Shaping a nanobody against a Bacillales lipoyl-binding domain

The nanobody covers a patch of short strands and loops, part hydrophobic and part acidic, on a lipoyl-binding domain-containing protein from Bacillales. All structures here are predictions, and every effect on binding is computed from them rather than measured.

Target sequence: MFEELITSPYNGVVQQVLVKEHVRIYEWEPLFMIKNDNGELLPVKVGVSGEIQSLEVQEGDNVIPGMVLAYVKEELVVSACD

Starting nanobody: QVQLVESGGGLVQAGGSLRLSCAASGSISSILQTGWYRQAPGKQRDFLAVITSKGYTLYADSVKGRFTISRDNAKNTAYLQMNSLKVEDTAVYYCAALILSGSSTVYWGQGTQVTVSS

In silico complex, binder last:
């Protein structure tokens, strides 16, 4: 099992949290919507599938780049060859 | 009223080490995350590392393996251990924290200068 922290690439406010702890996520699905200082609503997506282990922010929180939004245990497809 | 104060900066020779501290004080319910950033003159502020209250850490590629973030919850303090310093690490180093004090808000320290000489 591979682990990953999902971080904000944006300054802004967490407008929506689209996932819950212990919920499965799939590649490139929107996980969070961040409203930046210009009022643009920007999605946070990741290129991994797995399970949300922890949410580190809630709707209304201010965020800056690098701030952790969630912790994910990534699902790896392991071939049993050889 | 919450205040973050960085300390531990200074002048160091290339290849050397420094340990920065980020102490939080005031009306704090909890420190949810603490991160370290740096800004060289004429450049944008860069993310370096973050640690969460649950102990998760993440590092920028430029410092991975050389810098280590940690926290001491009893002292409301986070640390950045910087090893194998290079001249290009010269910058003002800032901590920032997401702190619960009634509501959750990001607070910034004032910065501490780190200068790495060859």
């Amino acid at each position: 099992m591979f682990e990953e922290l999902i971080t904000s690439p944006y300054n802004g406010v967490v407008q929506q949290v689209l996932v819950k702890e212990h919920v499965r996520i799939y590649e490139w699905e929107p996980l969070f919507m961040i409203k930046n200082d210009n009022g643009e609503l920007l999605p946070v997506k990741v290129g991994v599938s797995g399970e949300i282990q922890s949410l580190e922010v809630q709707e209304g929180d201010n965020v800056i780049p690098g701030m952790v939004l969630a912790y994910v245990k990534e699902e790896l497809v392991v071939s049993a060859c050889d | 009223q919450v205040q973050l104060v960085e300390s531990g900066g200074g002048l160091v020779q290339a290849g050397g080490s420094l340990r920065l501290s980020c102490a939080a004080s005031g009306s704090i319910s909890s420190i949810l995350q603490t991160g370290w950033y740096r800004q060289a003159p004429g450049k944008q502020r860069d993310f370096l590392a973050v640690i969460t209250s649950k102990g998760y850490t993440l590092y920028a590629d430029s410092v991975k393996g050389r810098f280590t973030i940690s926290r001491d919850n009893a002292k409301n303090t986070a640390y950045l251990q910087m090893n194998s310093l290079k001249v290009e690490d010269t910058a003002v180093y800032y901590c920032a924290a997401l702190i619960l004090s009634g509501s959750s808000t990001v607070y910034w320290g004032q910065g501490t200068q780190v200068t790495v000489s060859s």

Numbering runs sequentially along each chain, not by an antibody scheme. Mutations are always in the binder, and each variant is compared with the template, the best design up to that point.

Should we worry that Q33Y might wreck binding? Yes, binding is predicted to worsen greatly. In the template, Gln33 of CDR1 lies against the target's Val68 and hydrogen-bonds to its backbone. With tyrosine there, the complex cannot be placed reliably. A bulky, rigid ring probably cannot reproduce the fit of glutamine's slender amide.

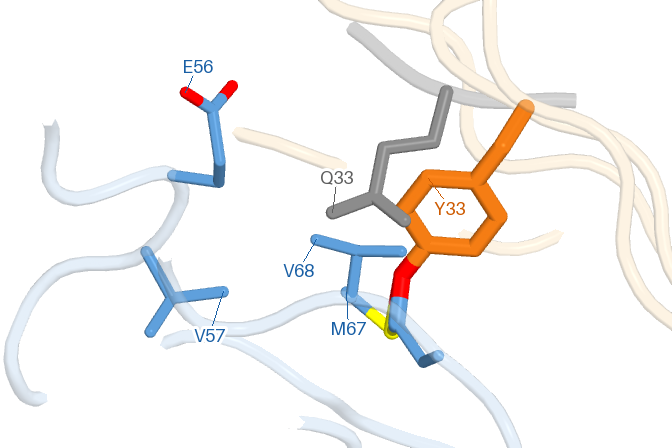
Q33Y near target Glu56, Met67 and Val68, with the old side chain gray, the new one orange and target residues blue. The close-ups each come from a single predicted structure, whose polar contacts are dashed; the text goes by what most predictions agree on, which may be fewer bonds.

Can Q33L, Y56W and S104K together be regarded as beneficial? No, they are predicted to be highly detrimental. No dependable arrangement emerges, so the new contacts are unknown. Leucine cannot make Gln33's side-chain hydrogen bond, tryptophan enlarges the CDR2 ring resting on the target's Leu5 and Tyr71, and lysine replaces a CDR3 serine that only grazes the target's Asp61. Any of them could be responsible.

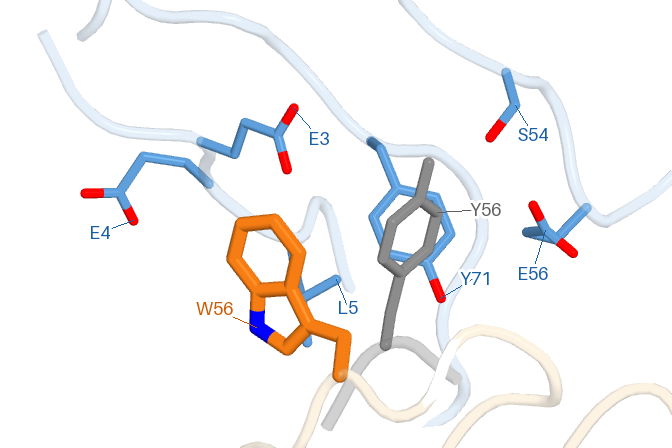
Y56W beside target Leu5, Glu56 and Tyr71.

Which direction does binding move with Y56Q, T57L and L98Q? Downward, in the prediction. Gln56 keeps contact with the target's Leu5 but loses Tyr71, and Leu57 has no stable partner. In CDR3, Gln98 stays against the target's Met67 and adds a hydrogen bond to the Glu56 backbone, while the binder's Lys54 loses its packing against that glutamate. The new bond may not repay the loss of hydrophobic contact.

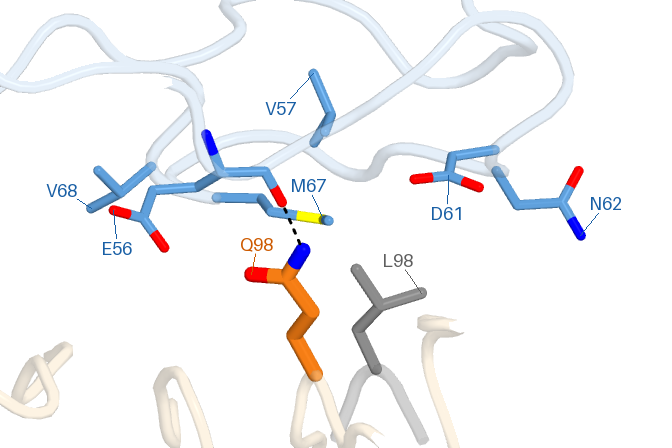
L98Q among target Glu56, Asp61 and Met67.

Does S104A strengthen binding? No, predicted binding stays about the same. Where serine only skims the target's Asp61, alanine settles against it and uses its backbone to hydrogen-bond with Asp61 and the Asn62 backbone. These added contacts bring no clear benefit, and the template is unchanged.

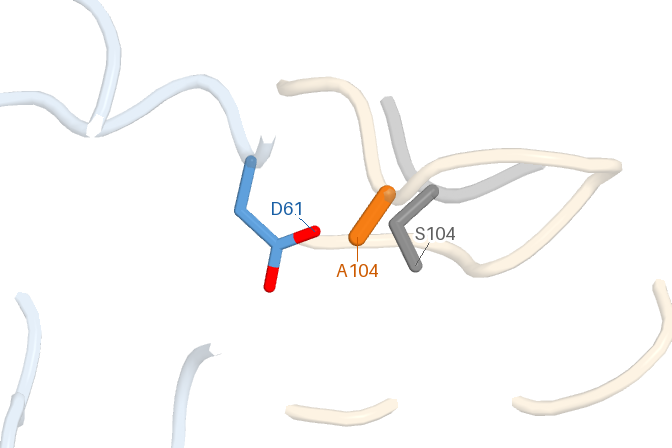
S104A next to target Asp61.

Is Y56I likely to be harmful? No, it is predicted to be neutral. Isoleucine holds the target's Leu5 but gives up Tyr71. Elsewhere, the binder's Leu58 reaches target Leu5, Ser104 engages target Asp61, and Val50 leaves target Val68. The gains and losses may cancel, and an aromatic ring appears dispensable here.

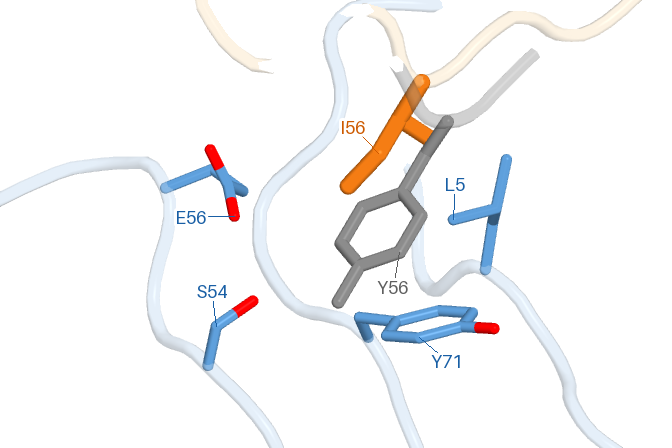
Y56I beside target Leu5 and Tyr71.

Is there reason to fear that T57S will spoil binding? No, it seems to leave predicted binding alone. Threonine and serine both merely brush the target's Leu5 from CDR2, so the missing methyl group probably has little to do. A new hydrogen bond from the binder's Thr105 to the target's Asn62 makes no evident difference.

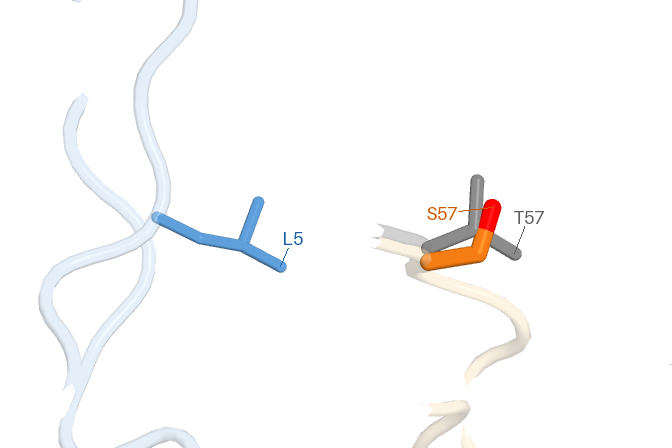
T57S near target Leu5.

Can Y56L be regarded as beneficial? Yes, it is predicted to improve binding, and this variant becomes the template. Leucine touches the target's Leu5 and Tyr71 just as tyrosine does, so the contacts alone do not explain the gain. Perhaps a compact hydrophobic group sits more comfortably here, with leucine's branching reaching Tyr71 where isoleucine's, in the single mutant, does not.

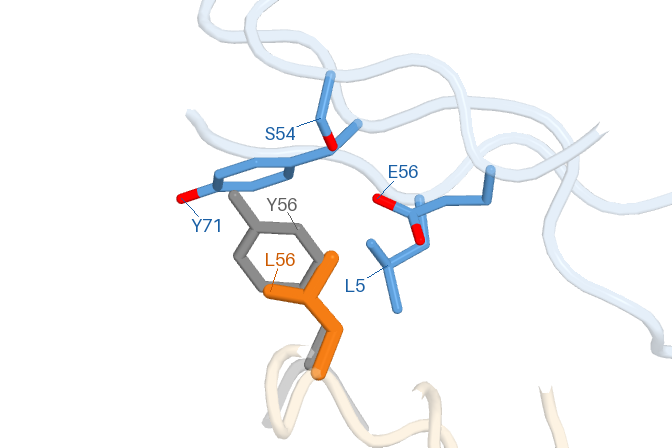
Y56L beside target Leu5 and Tyr71.

Where does binding go with I99V, L100R, S103P and S104A in CDR3? Upward, by prediction, and all four enter the template. Leu100 has no lasting partner, but Arg100 lies along the target's Gln58 and forms a salt bridge with Asp61. Ala104 rests on that aspartate and makes backbone hydrogen bonds to it and to Asn62. Val99 stays off the target, Pro103 skims target Gly60 and Asp61, and Val106 loses target Met67. Since S104A alone was neutral earlier, the charge pairing is a plausible contributor, though it is not isolated.

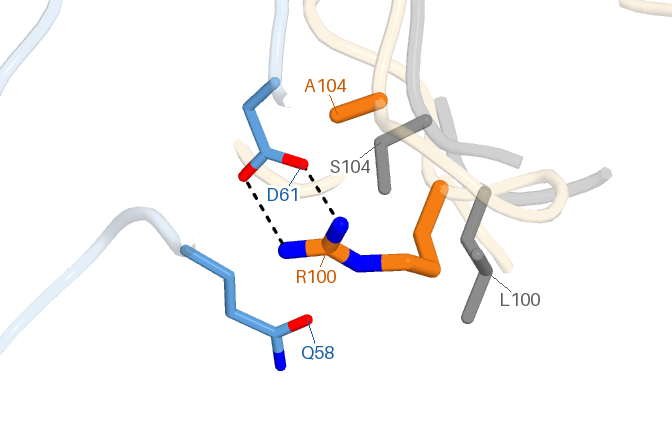
S104A and L100R near target Gln58 and Asp61.

Does L58N make the binder hold more tightly? No, predicted binding hardly changes, and the template stays. Asparagine keeps this CDR2 position against the target's Thr7 and adds a hydrogen bond to the Gly66 backbone. The binder's Phe47 and Val106 pick up target Pro65 and Met67, respectively, while Gln33 loses Met67 and Val50 loses Val68. It looks like an even exchange.

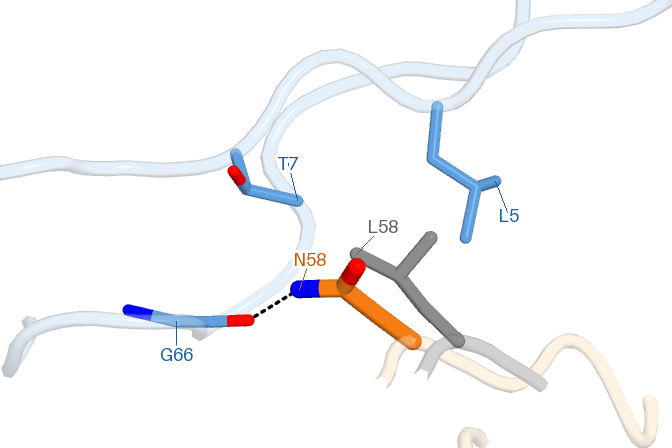
L58N near target Leu5, Thr7 and Gly66.

Are Q33L, K54N and L56P likely to do harm? Yes, severe harm is predicted, and the complex has no trustworthy pose. The set removes Gln33's hydrogen-bonding amide, the charge with which Lys54 pairs with the target's Glu56, and the leucine lying on target Leu5 and Tyr71. Proline may also distort CDR2. Their separate costs cannot be told apart.

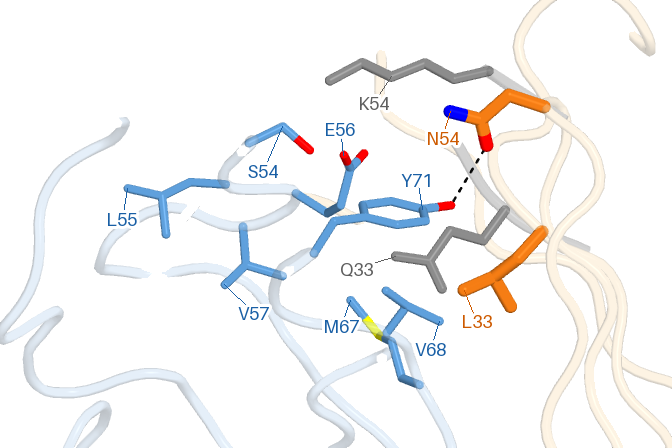
Q33L and K54N near target Glu56, Met67 and Val68.

Should V106L worry us? Yes, binding is predicted to weaken. Either side chain at this CDR3 position touches the target's Ile64, but with leucine the nearby Ala104 loses a backbone hydrogen bond to the target's Asn62. The longer side chain may nudge the loop out of line.

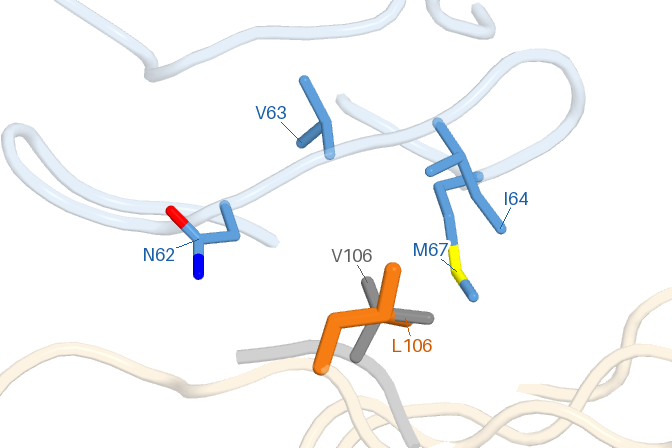
V106L beside target Asn62, Ile64 and Met67.

Can T57I, L58N and T105L be counted as beneficial? Yes, predicted binding improves, and this variant is the new template. Asn58 again bonds to the target's Gly66 backbone, while Ile57 and Leu105, like the threonines they replace, only graze target Leu5 and Asn62. The binder's Leu56 gains target Glu56 and Phe47 gains Pro65, as Gln33 loses Met67 and Val50 loses Val68. L58N alone was neutral, so the other mutations appear to matter, separately or in combination, although their slight contacts do not show how.

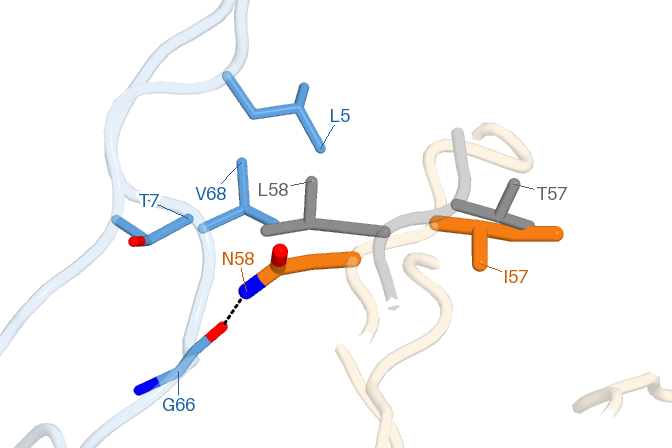
L58N and T57I near target Leu5, Thr7 and Gly66.

Which way does binding move with Q33M, I57L and A104L? Downward, according to the model. Met33 spreads over the target's Glu56, Met67 and Val68 but lacks the hydrogen bond to the Val68 backbone. Leu57 remains peripheral, and Leu104 preserves alanine's contacts. Smaller shifts run both ways, with Leu98 gaining target Ile64 and Leu56 losing target Glu56, for example. The missing glutamine bond is a reasonable suspect, though not a proven one.

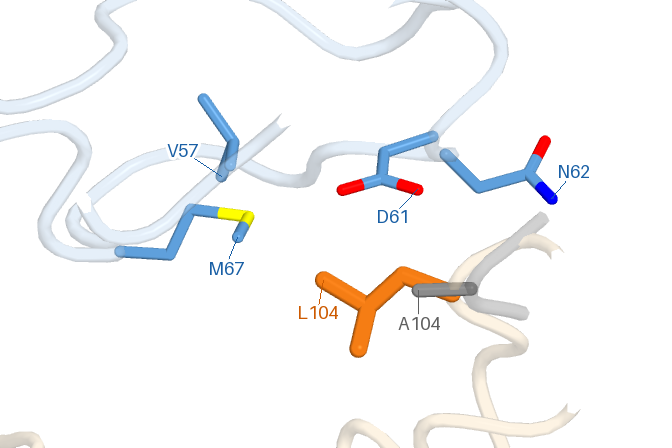
A104L beside target Asp61 and Asn62.

Do L56H, L98R, R100L and L105N strengthen binding? No, it is predicted to become much weaker. His56 hydrogen-bonds to the target's Tyr71 but abandons Leu5 and Glu56. Arg98 takes over the salt bridge to target Asp61 and bonds to the Glu56 and Asn62 backbones, while Leu100 loses hold of the target and Asn105 stays marginal. Ala104 also loses a bond to target Asn62. Putting a charge beside the target's hydrophobic Met67 may cost more than the new bonds return.

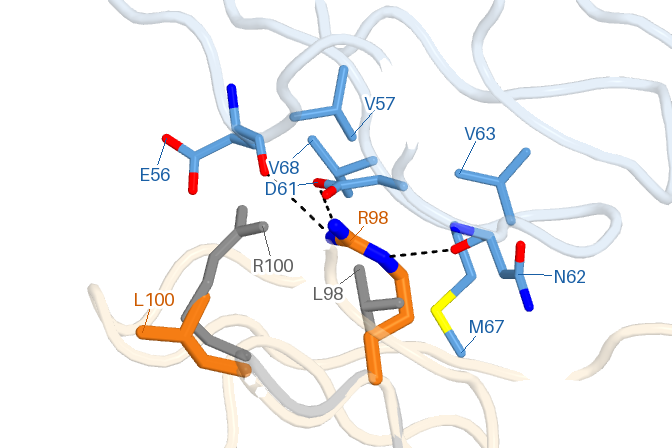
L98R and R100L near target Glu56, Asp61, Asn62 and Met67.

Is P103Y likely to hurt? No, its predicted effect is neutral, and proline stays. Proline lightly touches the target's Gly60 and Asp61, whereas tyrosine lies against Gly60. This part of CDR3 seems to have room for a ring without rewarding it.

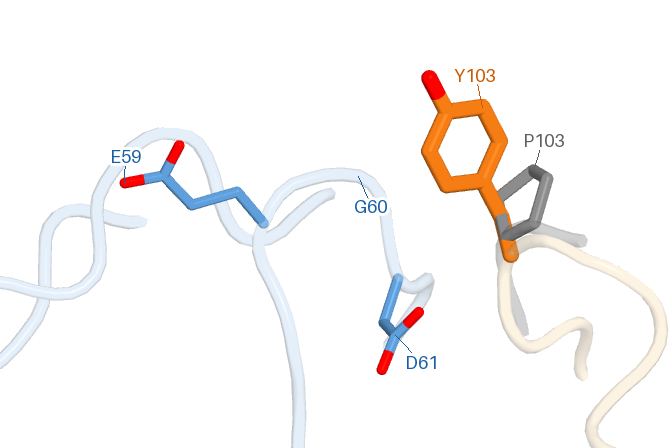
P103Y near target Gly60 and Asp61.

Might L56I, L98F and G102F wreck binding? Yes, a large decline is predicted. Ile56 retains the target's Leu5 and Tyr71 but not Glu56. Phe98 reaches target Ile64 as well as Met67, and Phe102 finds no regular partner where glycine skims target Asp61. Meanwhile, Ala104 loses its hydrogen bond to Asp61 and Val106 leaves target Asn62. The added rings may disturb the way CDR3 sits.

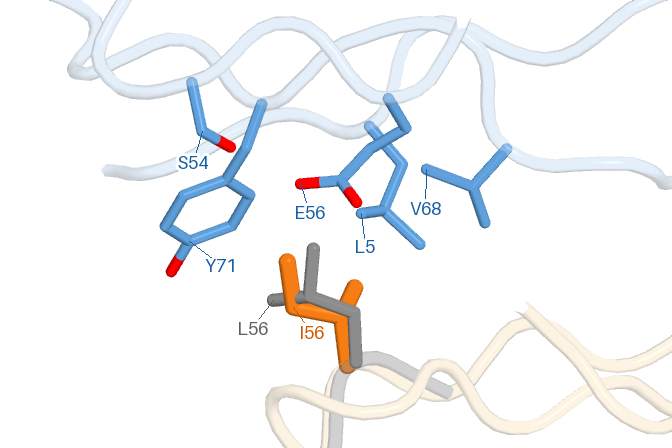
L56I beside target Leu5, Glu56 and Tyr71.

Can Q33I, N58I, L98T and V106I be considered helpful? No, they are predicted to be very damaging, and no credible complex is obtained. The isoleucines at 33 and 58 lack the amides that bond to the target's backbone at Val68 and Gly66. Thr98 and Ile106 alter the side chains that cover target Met67. The cause cannot be assigned to any one of them.

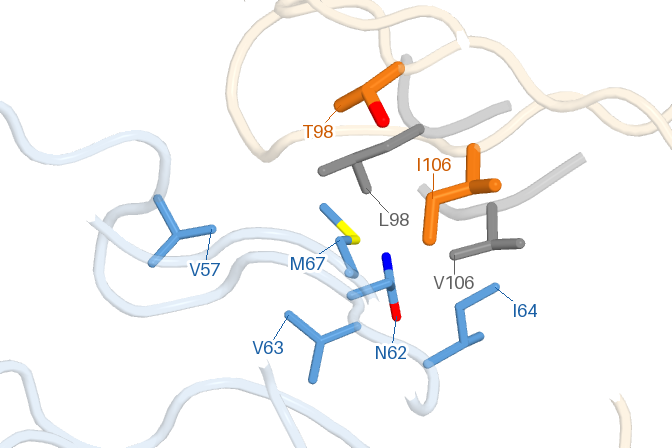
V106I and L98T near target Asn62, Ile64 and Met67.

In which direction do L56F, I57F, R100H and L105G take binding? Sharply downward, in the prediction. Phe56 gains the target's Ser54 but loses Leu5. His100 hydrogen-bonds to target Gln58 and Asp61 without arginine's salt bridge. Phe57 and Gly105 remain at the margin, yet Ala104 loses its contacts with Asp61 and its backbone pairing with target Asn62. A flexible glycine next door, or the missing charge, could be loosening CDR3.

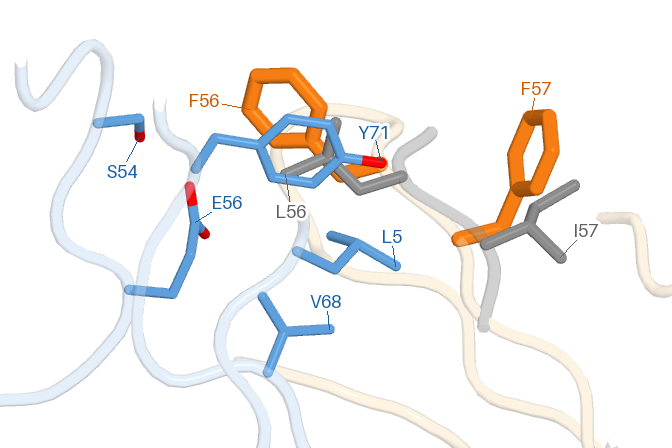
L56F and I57F near target Leu5, Ser54 and Tyr71.

The best design overall carries Y56L, T57I, L58N, I99V, L100R, S103P, S104A and T105L. Its interface is modelled with confidence, and it is predicted to bind far better than the starting nanobody.

Final nanobody: QVQLVESGGGLVQAGGSLRLSCAASGSISSILQTGWYRQAPGKQRDFLAVITSKGLINYADSVKGRFTISRDNAKNTAYLQMNSLKVEDTAVYYCAALVRSGPALVYWGQGTQVTVSS

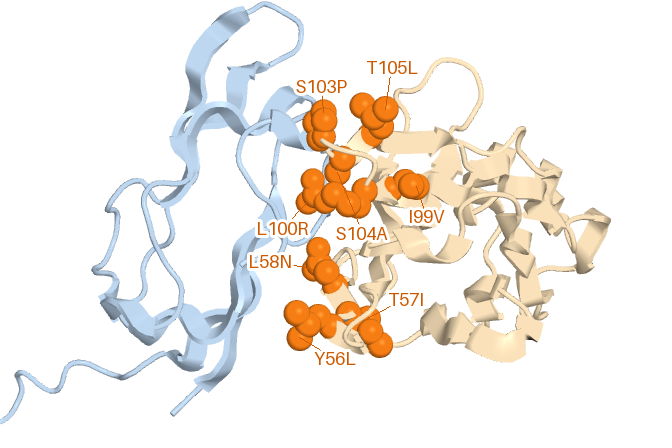
The final complex, with the target pale blue, the binder pale orange and side chains that differ from the start as orange spheres.

So what does this target want from a binder? The predictions favor hydrophobic cover for its loop from Ile64 to Val68, supplied by the binder's Tyr37, Phe47, Thr52, Leu98, Val106 and Trp108, along with hydrogen bonds to that loop's backbone from Gln33, Tyr37 and Asn58. Every variant that replaces Gln33 or Leu98 fares worse, although Leu98 is never changed alone. At binder position 56, leucine is the favored partner for the target's Leu5 and Tyr71.

The predictions also favor designs with positive charges facing the target's acids, Lys54 at Glu56 and Arg100 at Asp61, and with the backbone at binder position 104 held against target Asp61 and Asn62. Position 103 accepts proline or tyrosine, and Ile57 and Leu105 belong to an improving set despite little direct contact. The things to avoid are a ring or a purely hydrophobic side chain at 33, leucine at 106, and combinations that crowd or loosen CDR3. An extra contact is, on its own, a poor guide to better predicted binding.